Side-chain requirements for antibody recognition of BamE

An antibody approaching this site on BamE, an outer membrane protein assembly factor from Ignavibacteria, faces a mixed chemical problem. A helical stretch crowded with acidic and basic side chains lies near loops and strands that offer aromatic rings, aliphatic groups and exposed backbone. Every polar group buried here needs a partner to replace the water it loses.

The target sequence is: MKVFFIAVLFLSVSLSAQNKITKQEYDSQYDSLLKAKETLLSQKEELKKEINLLEDKKEELEQKLQDCLPSFFIKKYGREIGNRIAAGRVWTGMTEEMLLDSYGKPDKVNRNKEKWGTFAQYYYGKIIFFFRDGKLIEWEEKK

The starting Fv, which serves as the first baseline, is: VH: QVQLQQSGPELVRPGVSVKISCKGSGYFFVRYYIHWVKQSHAESLEWIGVINPGNVDRNYNQKFKDKATMTVDISSSTAYLELARLTSEDSAIYYCARSRKSPGPRGYWGQGTLVTVSS VL: DIVMTQTPKFLLVSAGDKVTITCKASQSVDDKLTWYQQKPGQSPKLLIYYADLRHAGVPDRFTGSGYGTDFTFTISTVQAEDLAVYFCQQDYSDTYTFGGGTKVEIK

Here is the predicted structure of the unmutated complex.
Amino acid sequence: MKVFFIAVLFLSVSLSAQNKITKQEYDSQYDSLLKAKETLLSQKEELKKEINLLEDKKEELEQKLQDCLPSFFIKKYGREIGNRIAAGRVWTGMTEEMLLDSYGKPDKVNRNKEKWGTFAQYYYGKIIFFFRDGKLIEWEEKK
Amino acid sequence: QVQLQQSGPELVRPGVSVKISCKGSGYFFVRYYIHWVKQSHAESLEWIGVINPGNVDRNYNQKFKDKATMTVDISSSTAYLELARLTSEDSAIYYCARSRKSPGPRGYWGQGTLVTVSS
Amino acid sequence: DIVMTQTPKFLLVSAGDKVTITCKASQSVDDKLTWYQQKPGQSPKLLIYYADLRHAGVPDRFTGSGYGTDFTFTISTVQAEDLAVYFCQQDYSDTYTFGGGTKVEIK
């Protein structure tokens, strides 16, 4: 009976001590993680503001470039073609250089040289431009 | 200067389809998203969807998925909205609008196209 | 869909008054909140994006604030040309939604 009573008391004290130590350790770790979360959220907000500022500046510069592109391409290709290139328009008979000047670097280019003609496919996302002997013949959307 | 020019008003009977256009000028058409917005009355705007002319990706408001079809023609810098099987509930002004990103703000809007479905 | 509740629905004010419009989202939209102005017979015009950024050419009297679910749009000194319907819109979710609009009339 005394040994059983001591064992029961020891278990009660041990559980109480374990709960206090576990709660104190949990609360300390929780507070540390909460401070880390606050710091990361603050850094995230600062980065979002910086990204928005840089994107606004990028859009401003892109608009300034867009305002200048017609006169640059008009000088290179003439008024009609220059304006089409600056607007990203496409047409049958457009050269590969004109497409590159307009759309920039393609995702991929496939080339086949045959005895009866040179063929190229320029990939820009889901749009494919088909060239024969350096001239655009058609374009299509892929699913 | 950026401009979105929409096609003129449409008066149609119930059950037919209509296709309205939005021609972009003054910018590189395929580098900007085109949104479509329905205005049923002065205080009711609904977003229909967005299309990326550069890769023809589309995102529709589920409410309009069976009603609206968005397409583009990059040879003419023109976006289209087709509305199928029209009813009186489709009578509205339809706007196109341009954004640099999606999601993102729409800084340029077309003048609107009035669609009237009469019985 | 995220419901955007816009209040008030109607304001009748005098030139020079301060106008305050609120927009509440049914769930957080972070800062993805845009304010549009629509004058009679015109298309919507972008005023404020990302809750508080003024679009180019928009006068200083137009300001926006808020984050999460509660957003405020203010015209500090309203002018006769500000007669319009004002809309908030969220573009946080996959389906963009507008508020019900606020009609501002000038005496």
């Amino acid at each position: 009976m005394k040994v059983f009573f001591i064992a029961v008391l020891f278990l009660s004290v041990s559980l109480s001590a374990q709960n206090k130590i576990t709660k104190q350790e949990y609360d300390s770790q929780y507070d540390s993680l909460l401070k880390a979360k606050e710091t990361l959220l603050s850094q995230k907000e600062e980065l979002k503001k910086e990204i928005n500022l840089l994107e606004d500046k990028k859009e401003e510069l892109e608009q300034k470039l867009q305002d200048c592109l017609p006169s640059f391409f008009i000088k290179k290709y003439g008024r009609e073609i220059g304006n089409r290139i600056a607007a990203g328009r496409v047409w049958t008979g457009m050269t590969e250089e004109m497409l590159l000047d307009s759309y920039g670097k393609p995702d991929k280019v496939n080339r086949n040289k045959e005895k009866w003609g040179t063929f190229a496919q320029y990939y820009y996302g889901k749009i494919i431009f088909f060239f024969r002997d350096g001239k655009l013949i058609e374009w299509e959307e892929k699913k | 200067q950026v401009q979105l020019q929409q096609s003129g008003p449409e008066l149609v009977r119930p059950g037919v389809s209509v296709k309205i256009s939005c021609k972009g000028s003054g910018y590189f058409f395929v580098r900007y998203y085109i949104h479509w917005v329905k205005q049923s009355h002065a205080e009711s705007l609904e977003w229909i969807g967005v299309i990326n002319p550069g890769n023809v990706d589309r995102n529709y408001n589920q409410k309009f998925k069976d009603k609206a079809t968005m397409t583009v023609d990059i040879s003419s810098s023109t976006a289209y909205l087709e509305l199928a099987r029209l009813t009186s509930e489709d009578s509205a002004i339809y706007y196109c609008a341009r954004s640099r990103k999606s999601p993102g703000p729409r800084g340029y809007w077309g003048q609107g196209t009035l669609v009237t479905v009469s019985s | 869909d995220i419901v955007m509740t816009q209040t008030p629905k109607f304001l009748l004010v005098s030139a020079g008054d301060k106008v305050t419009i609120t927009c509440k989202a049914s769930q957080s939209v972070d800062d993805k909140l845009t304010w549009y102005q629509q004058k009679p017979g015109q298309s919507p015009k972008l005023l404020i994006y990302y809750a508080d950024l003024r679009h180019a050419g928009v006068p200083d009297r137009f300001t926006g604030s808020g984050y999460g679910t509660d957003f405020t749009f203010t015209i500090s000194t309203v002018q006769a040309e500000d007669l319009a319907v004002y809309f908030c819109q969220q573009d946080y979710s996959d389906t963009y939604t507008f508020g019900g609009g606020t009609k501002v009339e000038i005496k």

Numbering is sequential along each chain. Antibody residues are marked heavy or light, and all others belong to the target. The structures and binding outcomes come from computation, and none has been measured.

The first mutant combines heavy N55H with light Y49H. In the baseline, heavy N55 lies against K126 and light Y49 hydrogen-bonds to D56. Computed binding goes down. The complex cannot be modelled reliably, so the cause is uncertain, although the shorter histidine might fall short of D56.

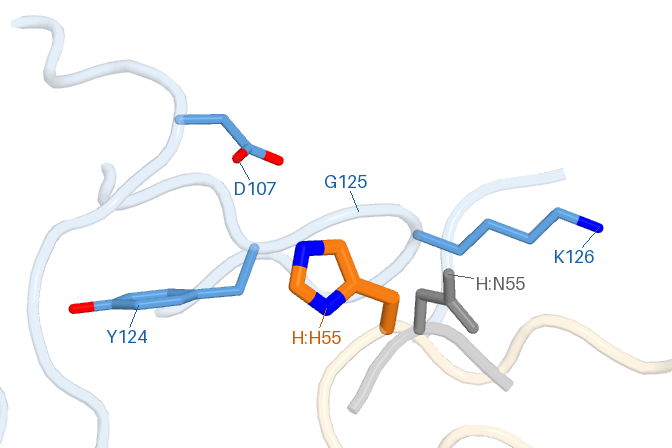
Heavy N55H beside D107, Y124, G125 and K126, with the old side chain gray, the new one orange and target residues blue. Only one of the repeated predictions is pictured each time, with dashes for its possible hydrogen bonds; a bond that most other predictions lack is treated as absent in the text.

Heavy Y27F is next paired with light Y49L. Heavy Y27 only grazes Q66, A86 and A87, while light Y49 is the partner of D56. This mutant underperforms in silico and yields no dependable structure. Both substitutions remove a hydroxyl, and leucine cannot hydrogen-bond to a carboxylate through its side chain.

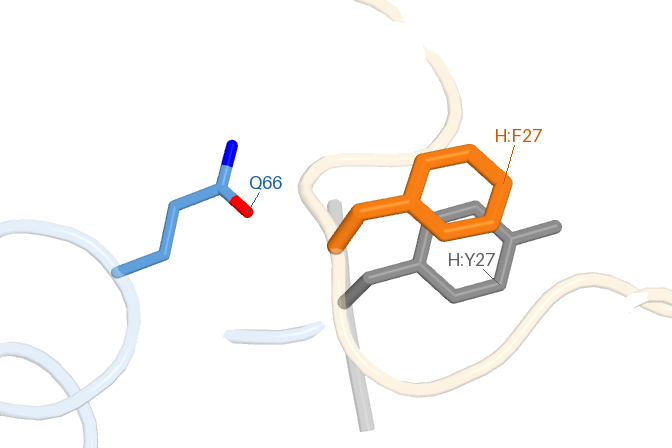
Heavy Y27F near Q66.

Heavy R58L and light Y50N replace, respectively, an arginine salt-bridged to E141 and a ring resting on N52. The modelled interaction gets weaker, and the binding orientation is unresolved. Losing the charge that complements E141 is a plausible cost, as is losing the aromatic surface.

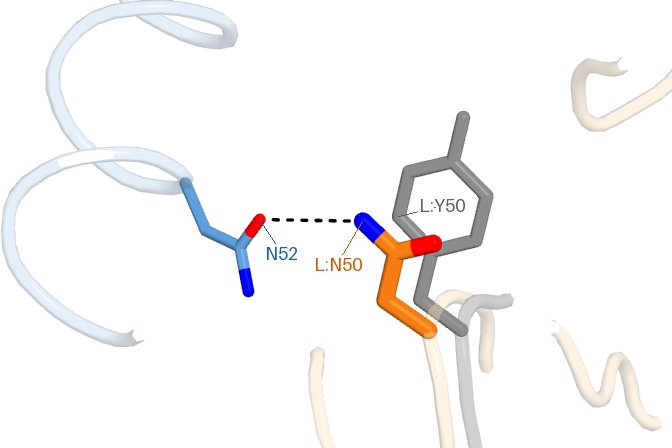
Heavy light-chain partner substitution Y50N near N52.

Heavy F28Y, made with light D30N, alters a ring that presses against A87, G88, S102 and Y103; light D30 is only marginally in contact with K48. The pair is predicted to diminish binding. With no trustworthy geometry, it is unclear whether the added hydroxyl or the lost charge matters.

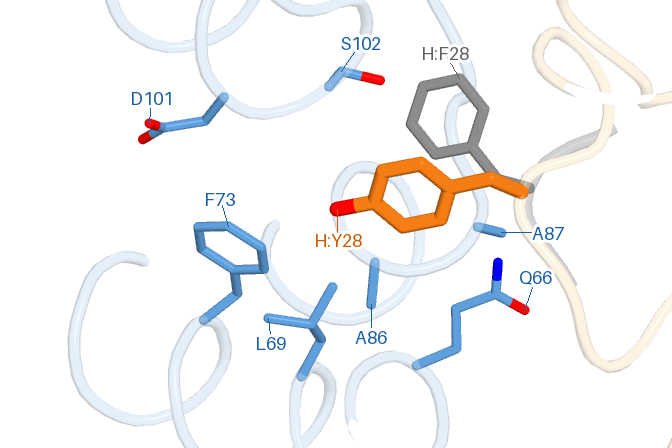
Heavy F28Y among Q66, L69, F73, A86, A87, D101 and S102.

In heavy V30L with light Y49V, the residues replaced are a valine touching Y103 and the tyrosine bonded to D56. Computed binding falls, and the model settles on no clear arrangement. Leucine may fit poorly beside Y103, and valine offers D56 no polar partner.

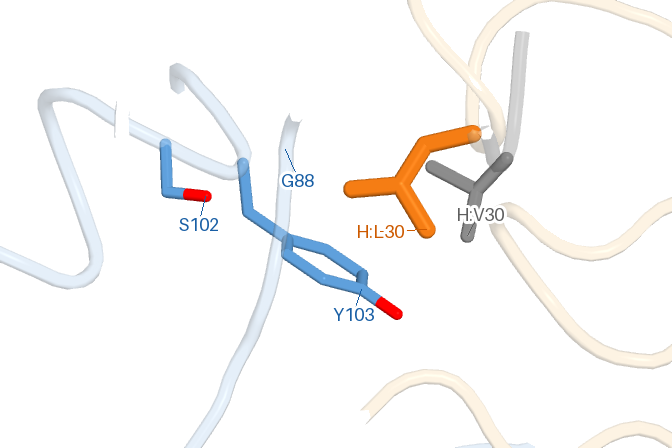
Heavy V30L beside G88, S102 and Y103.

Heavy F29I and heavy R58K act on a residue whose backbone bonds to that of A87 and on the arginine paired with E141. The mutant underperforms in silico, again without a credible complex. Both interactions remain chemically possible, so the contacts do not explain the result, and the starting Fv remains the baseline.

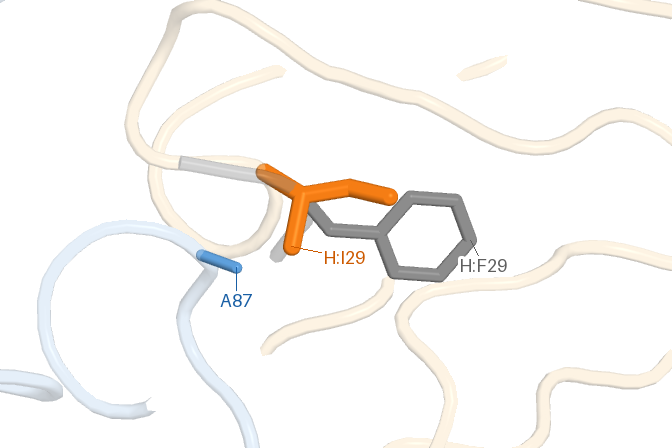
Heavy F29I near A87.

Heavy F28S and light Y50R exchange the ring lying on A87, G88, S102 and Y103 and the ring lying on N52. Computed binding goes up sharply, and both enter the baseline. Heavy S28 only brushes the target, while light R50 keeps the N52 contact and forms a salt bridge with E55. Elsewhere, heavy V30 reaches G88, the heavy P53 backbone bonds to Y103, and heavy N55 pairs backbone to backbone with K126, although heavy D57 loses its salt bridge to that lysine. Removing the bulky ring may let the heavy loops seat more closely, but the new charge pair could also contribute.

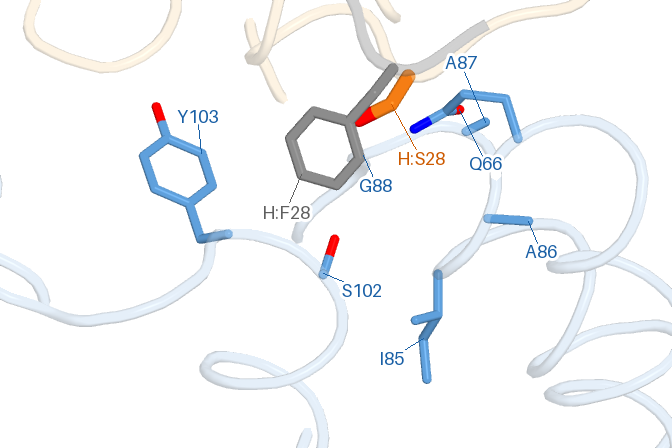
Heavy F28S among Q66, I85, A86, A87, G88, S102 and Y103.

The following mutant carries heavy V56L and light Y49R. Heavy V56 contacts I127 and E141, and light Y49 now scarcely reaches D56. It outperforms the baseline in silico and replaces it. Heavy L56 retains the same neighbours, perhaps covering them more fully, and light R49 forms a salt bridge with D56. A long cation should suit this acidic helix, though the two contributions cannot be separated.

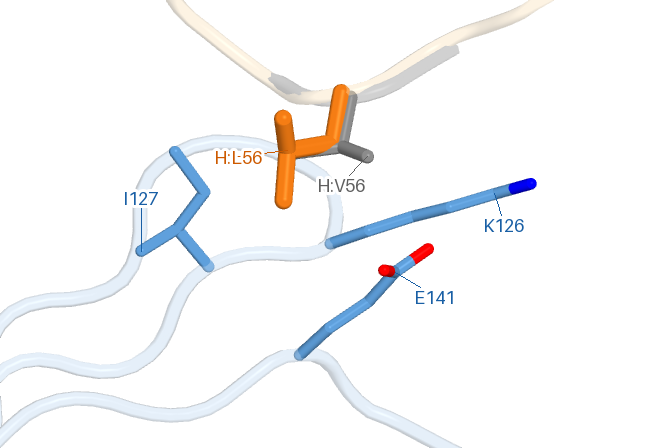
Heavy V56L beside K126, I127 and E141.

Heavy R100Y is tested with heavy G107A. Heavy R100 lies along E59 and bridges to E62 but sits near the like charge of K58; heavy G107 has no stable target contact. Computed binding is essentially unchanged, and the baseline stands. Heavy Y100 rests on E59 and E62, while heavy A107 stays out of contact. Light D30 gains a salt bridge to K48 as light R50 loses its own to E55. Relief of repulsion and new pairing may offset the lost bridges.

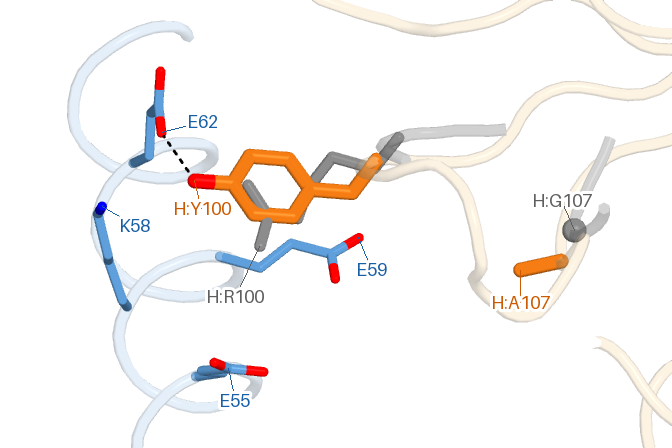
Heavy R100Y and heavy G107A, with E55, K58, E59 and E62.

Heavy S28L and heavy R100H change the serine that skims Q66, A86, A87, G88 and S102 and the arginine bridged to E62. The modelled interaction weakens, so neither is kept. Heavy L28 contacts G88, heavy H100 hydrogen-bonds to E62, and heavy S77 gains a bond to the A87 backbone. However, heavy P53 and heavy I74 both lose hold of Y103, suggesting that renewed bulk at heavy 28 displaces the chain.

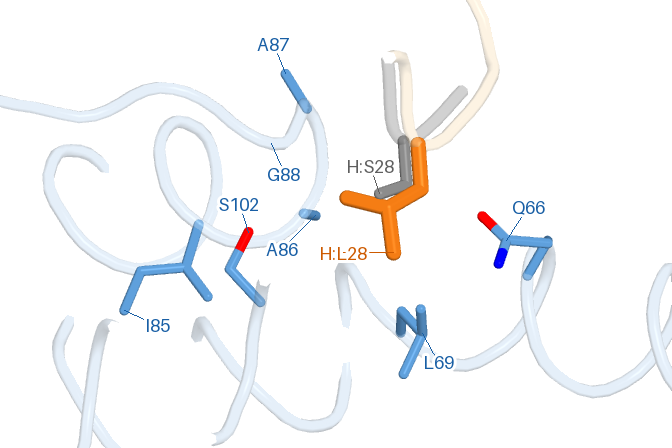
Heavy S28L among Q66, L69, I85, A86, A87, G88 and S102.

Heavy R100K shortens the residue facing E59 and E62, and light R50Y removes an arginine that engages N52 and bridges to E55. Predicted binding holds about level, leaving the baseline in place. Heavy K100 touches E62, and light Y50 lies on N52 and hydrogen-bonds to E55. Heavy Y32, heavy R98 and light L53 gain contacts with Q66, Q63 and L53, respectively. These may compensate, and neither arginine appears indispensable.

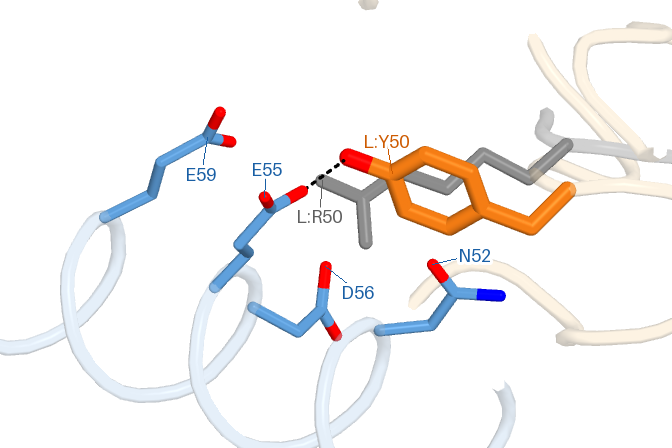
Light R50Y beside N52, E55, D56 and E59.

Light R50Y is then combined with heavy V30N, replacing the arginine at N52 and E55 and the valine against G88 and Y103. The combination is predicted to boost binding and becomes the baseline. Heavy N30 preserves the valine's contacts and adds hydrogen bonds to the backbones of G88 and S102, while light Y50 simply rests on N52. Because the previous mutant also carried light R50Y without benefit, the compact amide is the likelier source of the gain.

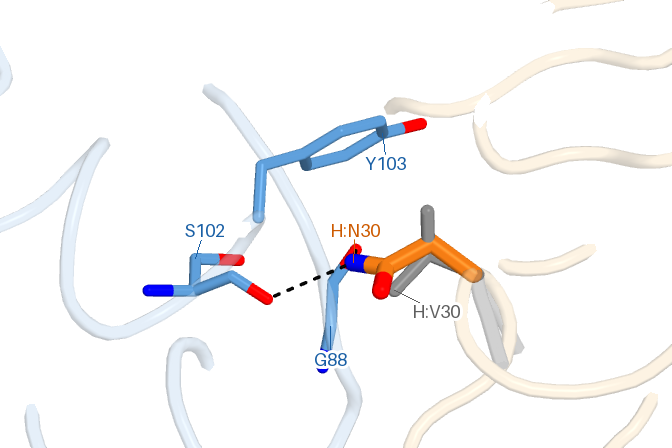
Heavy V30N beside G88, S102 and Y103.

Heavy N30K and heavy L56V replace that backbone-bonded amide and the leucine covering I127 and E141. Computed binding drops steeply, and the mutant is set aside. Heavy K30 engages Y103 but neither G88 nor S102, and heavy V56 touches only I127. Light Y50 leaves N52, and new bonds to Q66 and K48 do not make up the deficit. Lysine is probably too long to reproduce the amide's bonds, though the smaller valine may add to the loss.

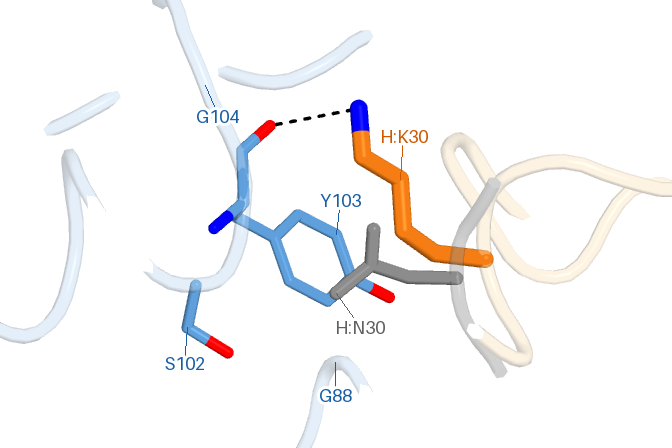
Heavy N30K beside G88, S102, Y103 and G104.

Heavy G54I and heavy L56Q alter a glycine at the fringe of Y103, Y124 and I127 and the leucine on I127 and E141. The modelled interaction gets much weaker, and the baseline is retained. Heavy I54 meets Y103 and heavy Q56 keeps the leucine's neighbours, so the contacts alone give no explanation. Isoleucine may strain a turn suited to glycine, or glutamine may bury an unpaired amide.

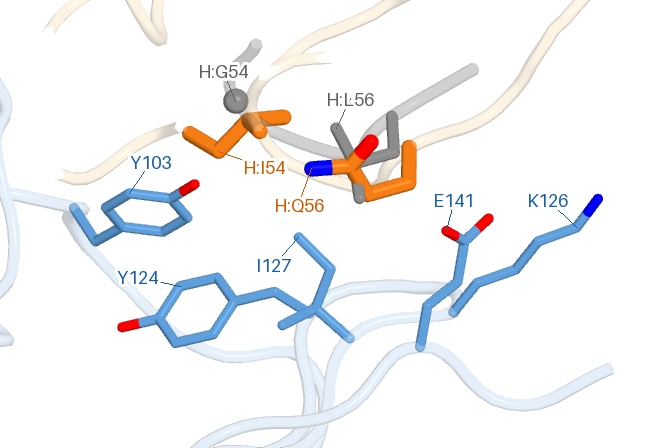
Heavy L56Q and heavy G54I, with Y103, Y124, K126, I127 and E141.

The best design therefore carries heavy F28S, V30N and V56L with light Y49R, light Y50 having been restored. Its interface is modelled with confidence, and its predicted binding far exceeds that of the starting Fv.

Its sequence is: VH: QVQLQQSGPELVRPGVSVKISCKGSGYSFNRYYIHWVKQSHAESLEWIGVINPGNLDRNYNQKFKDKATMTVDISSSTAYLELARLTSEDSAIYYCARSRKSPGPRGYWGQGTLVTVSS VL: DIVMTQTPKFLLVSAGDKVTITCKASQSVDDKLTWYQQKPGQSPKLLIRYADLRHAGVPDRFTGSGYGTDFTFTISTVQAEDLAVYFCQQDYSDTYTFGGGTKVEIK

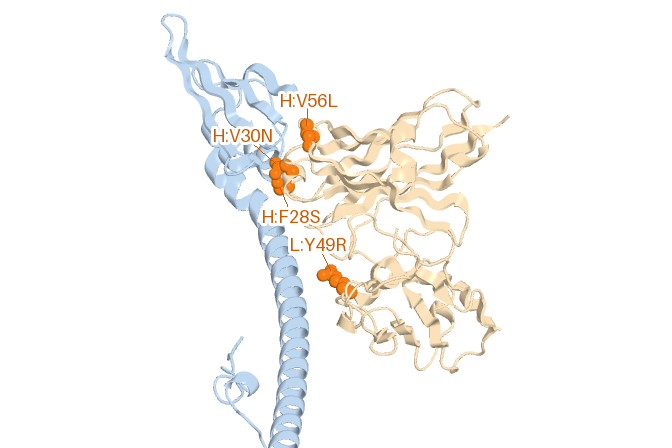
The final complex, with the target pale blue, the antibody pale orange and side chains that differ from the start as orange spheres.

For this target, the predictions favor a small residue at heavy 28, a compact hydrogen-bond donor at heavy 30 for the G88 and S102 backbones, and leucine at heavy 56 against I127. Arginine suits light 49, where it finally bridges D56 and E59, and heavy 58, opposite E141. Heavy I74 supplies hydrophobic contact with V90, Y103, I127, F129 and W139. Light 50 accepts tyrosine or arginine, and heavy 100 appears to tolerate arginine, lysine or tyrosine. Since every mutant changes a pair of residues, individual assignments remain inferences. With that caveat, the predictions argue against bulk at heavy 28 or 54, leucine or lysine at heavy 30, glutamine at heavy 56, and aliphatic side chains facing D56 or E141 from light 49 or heavy 58.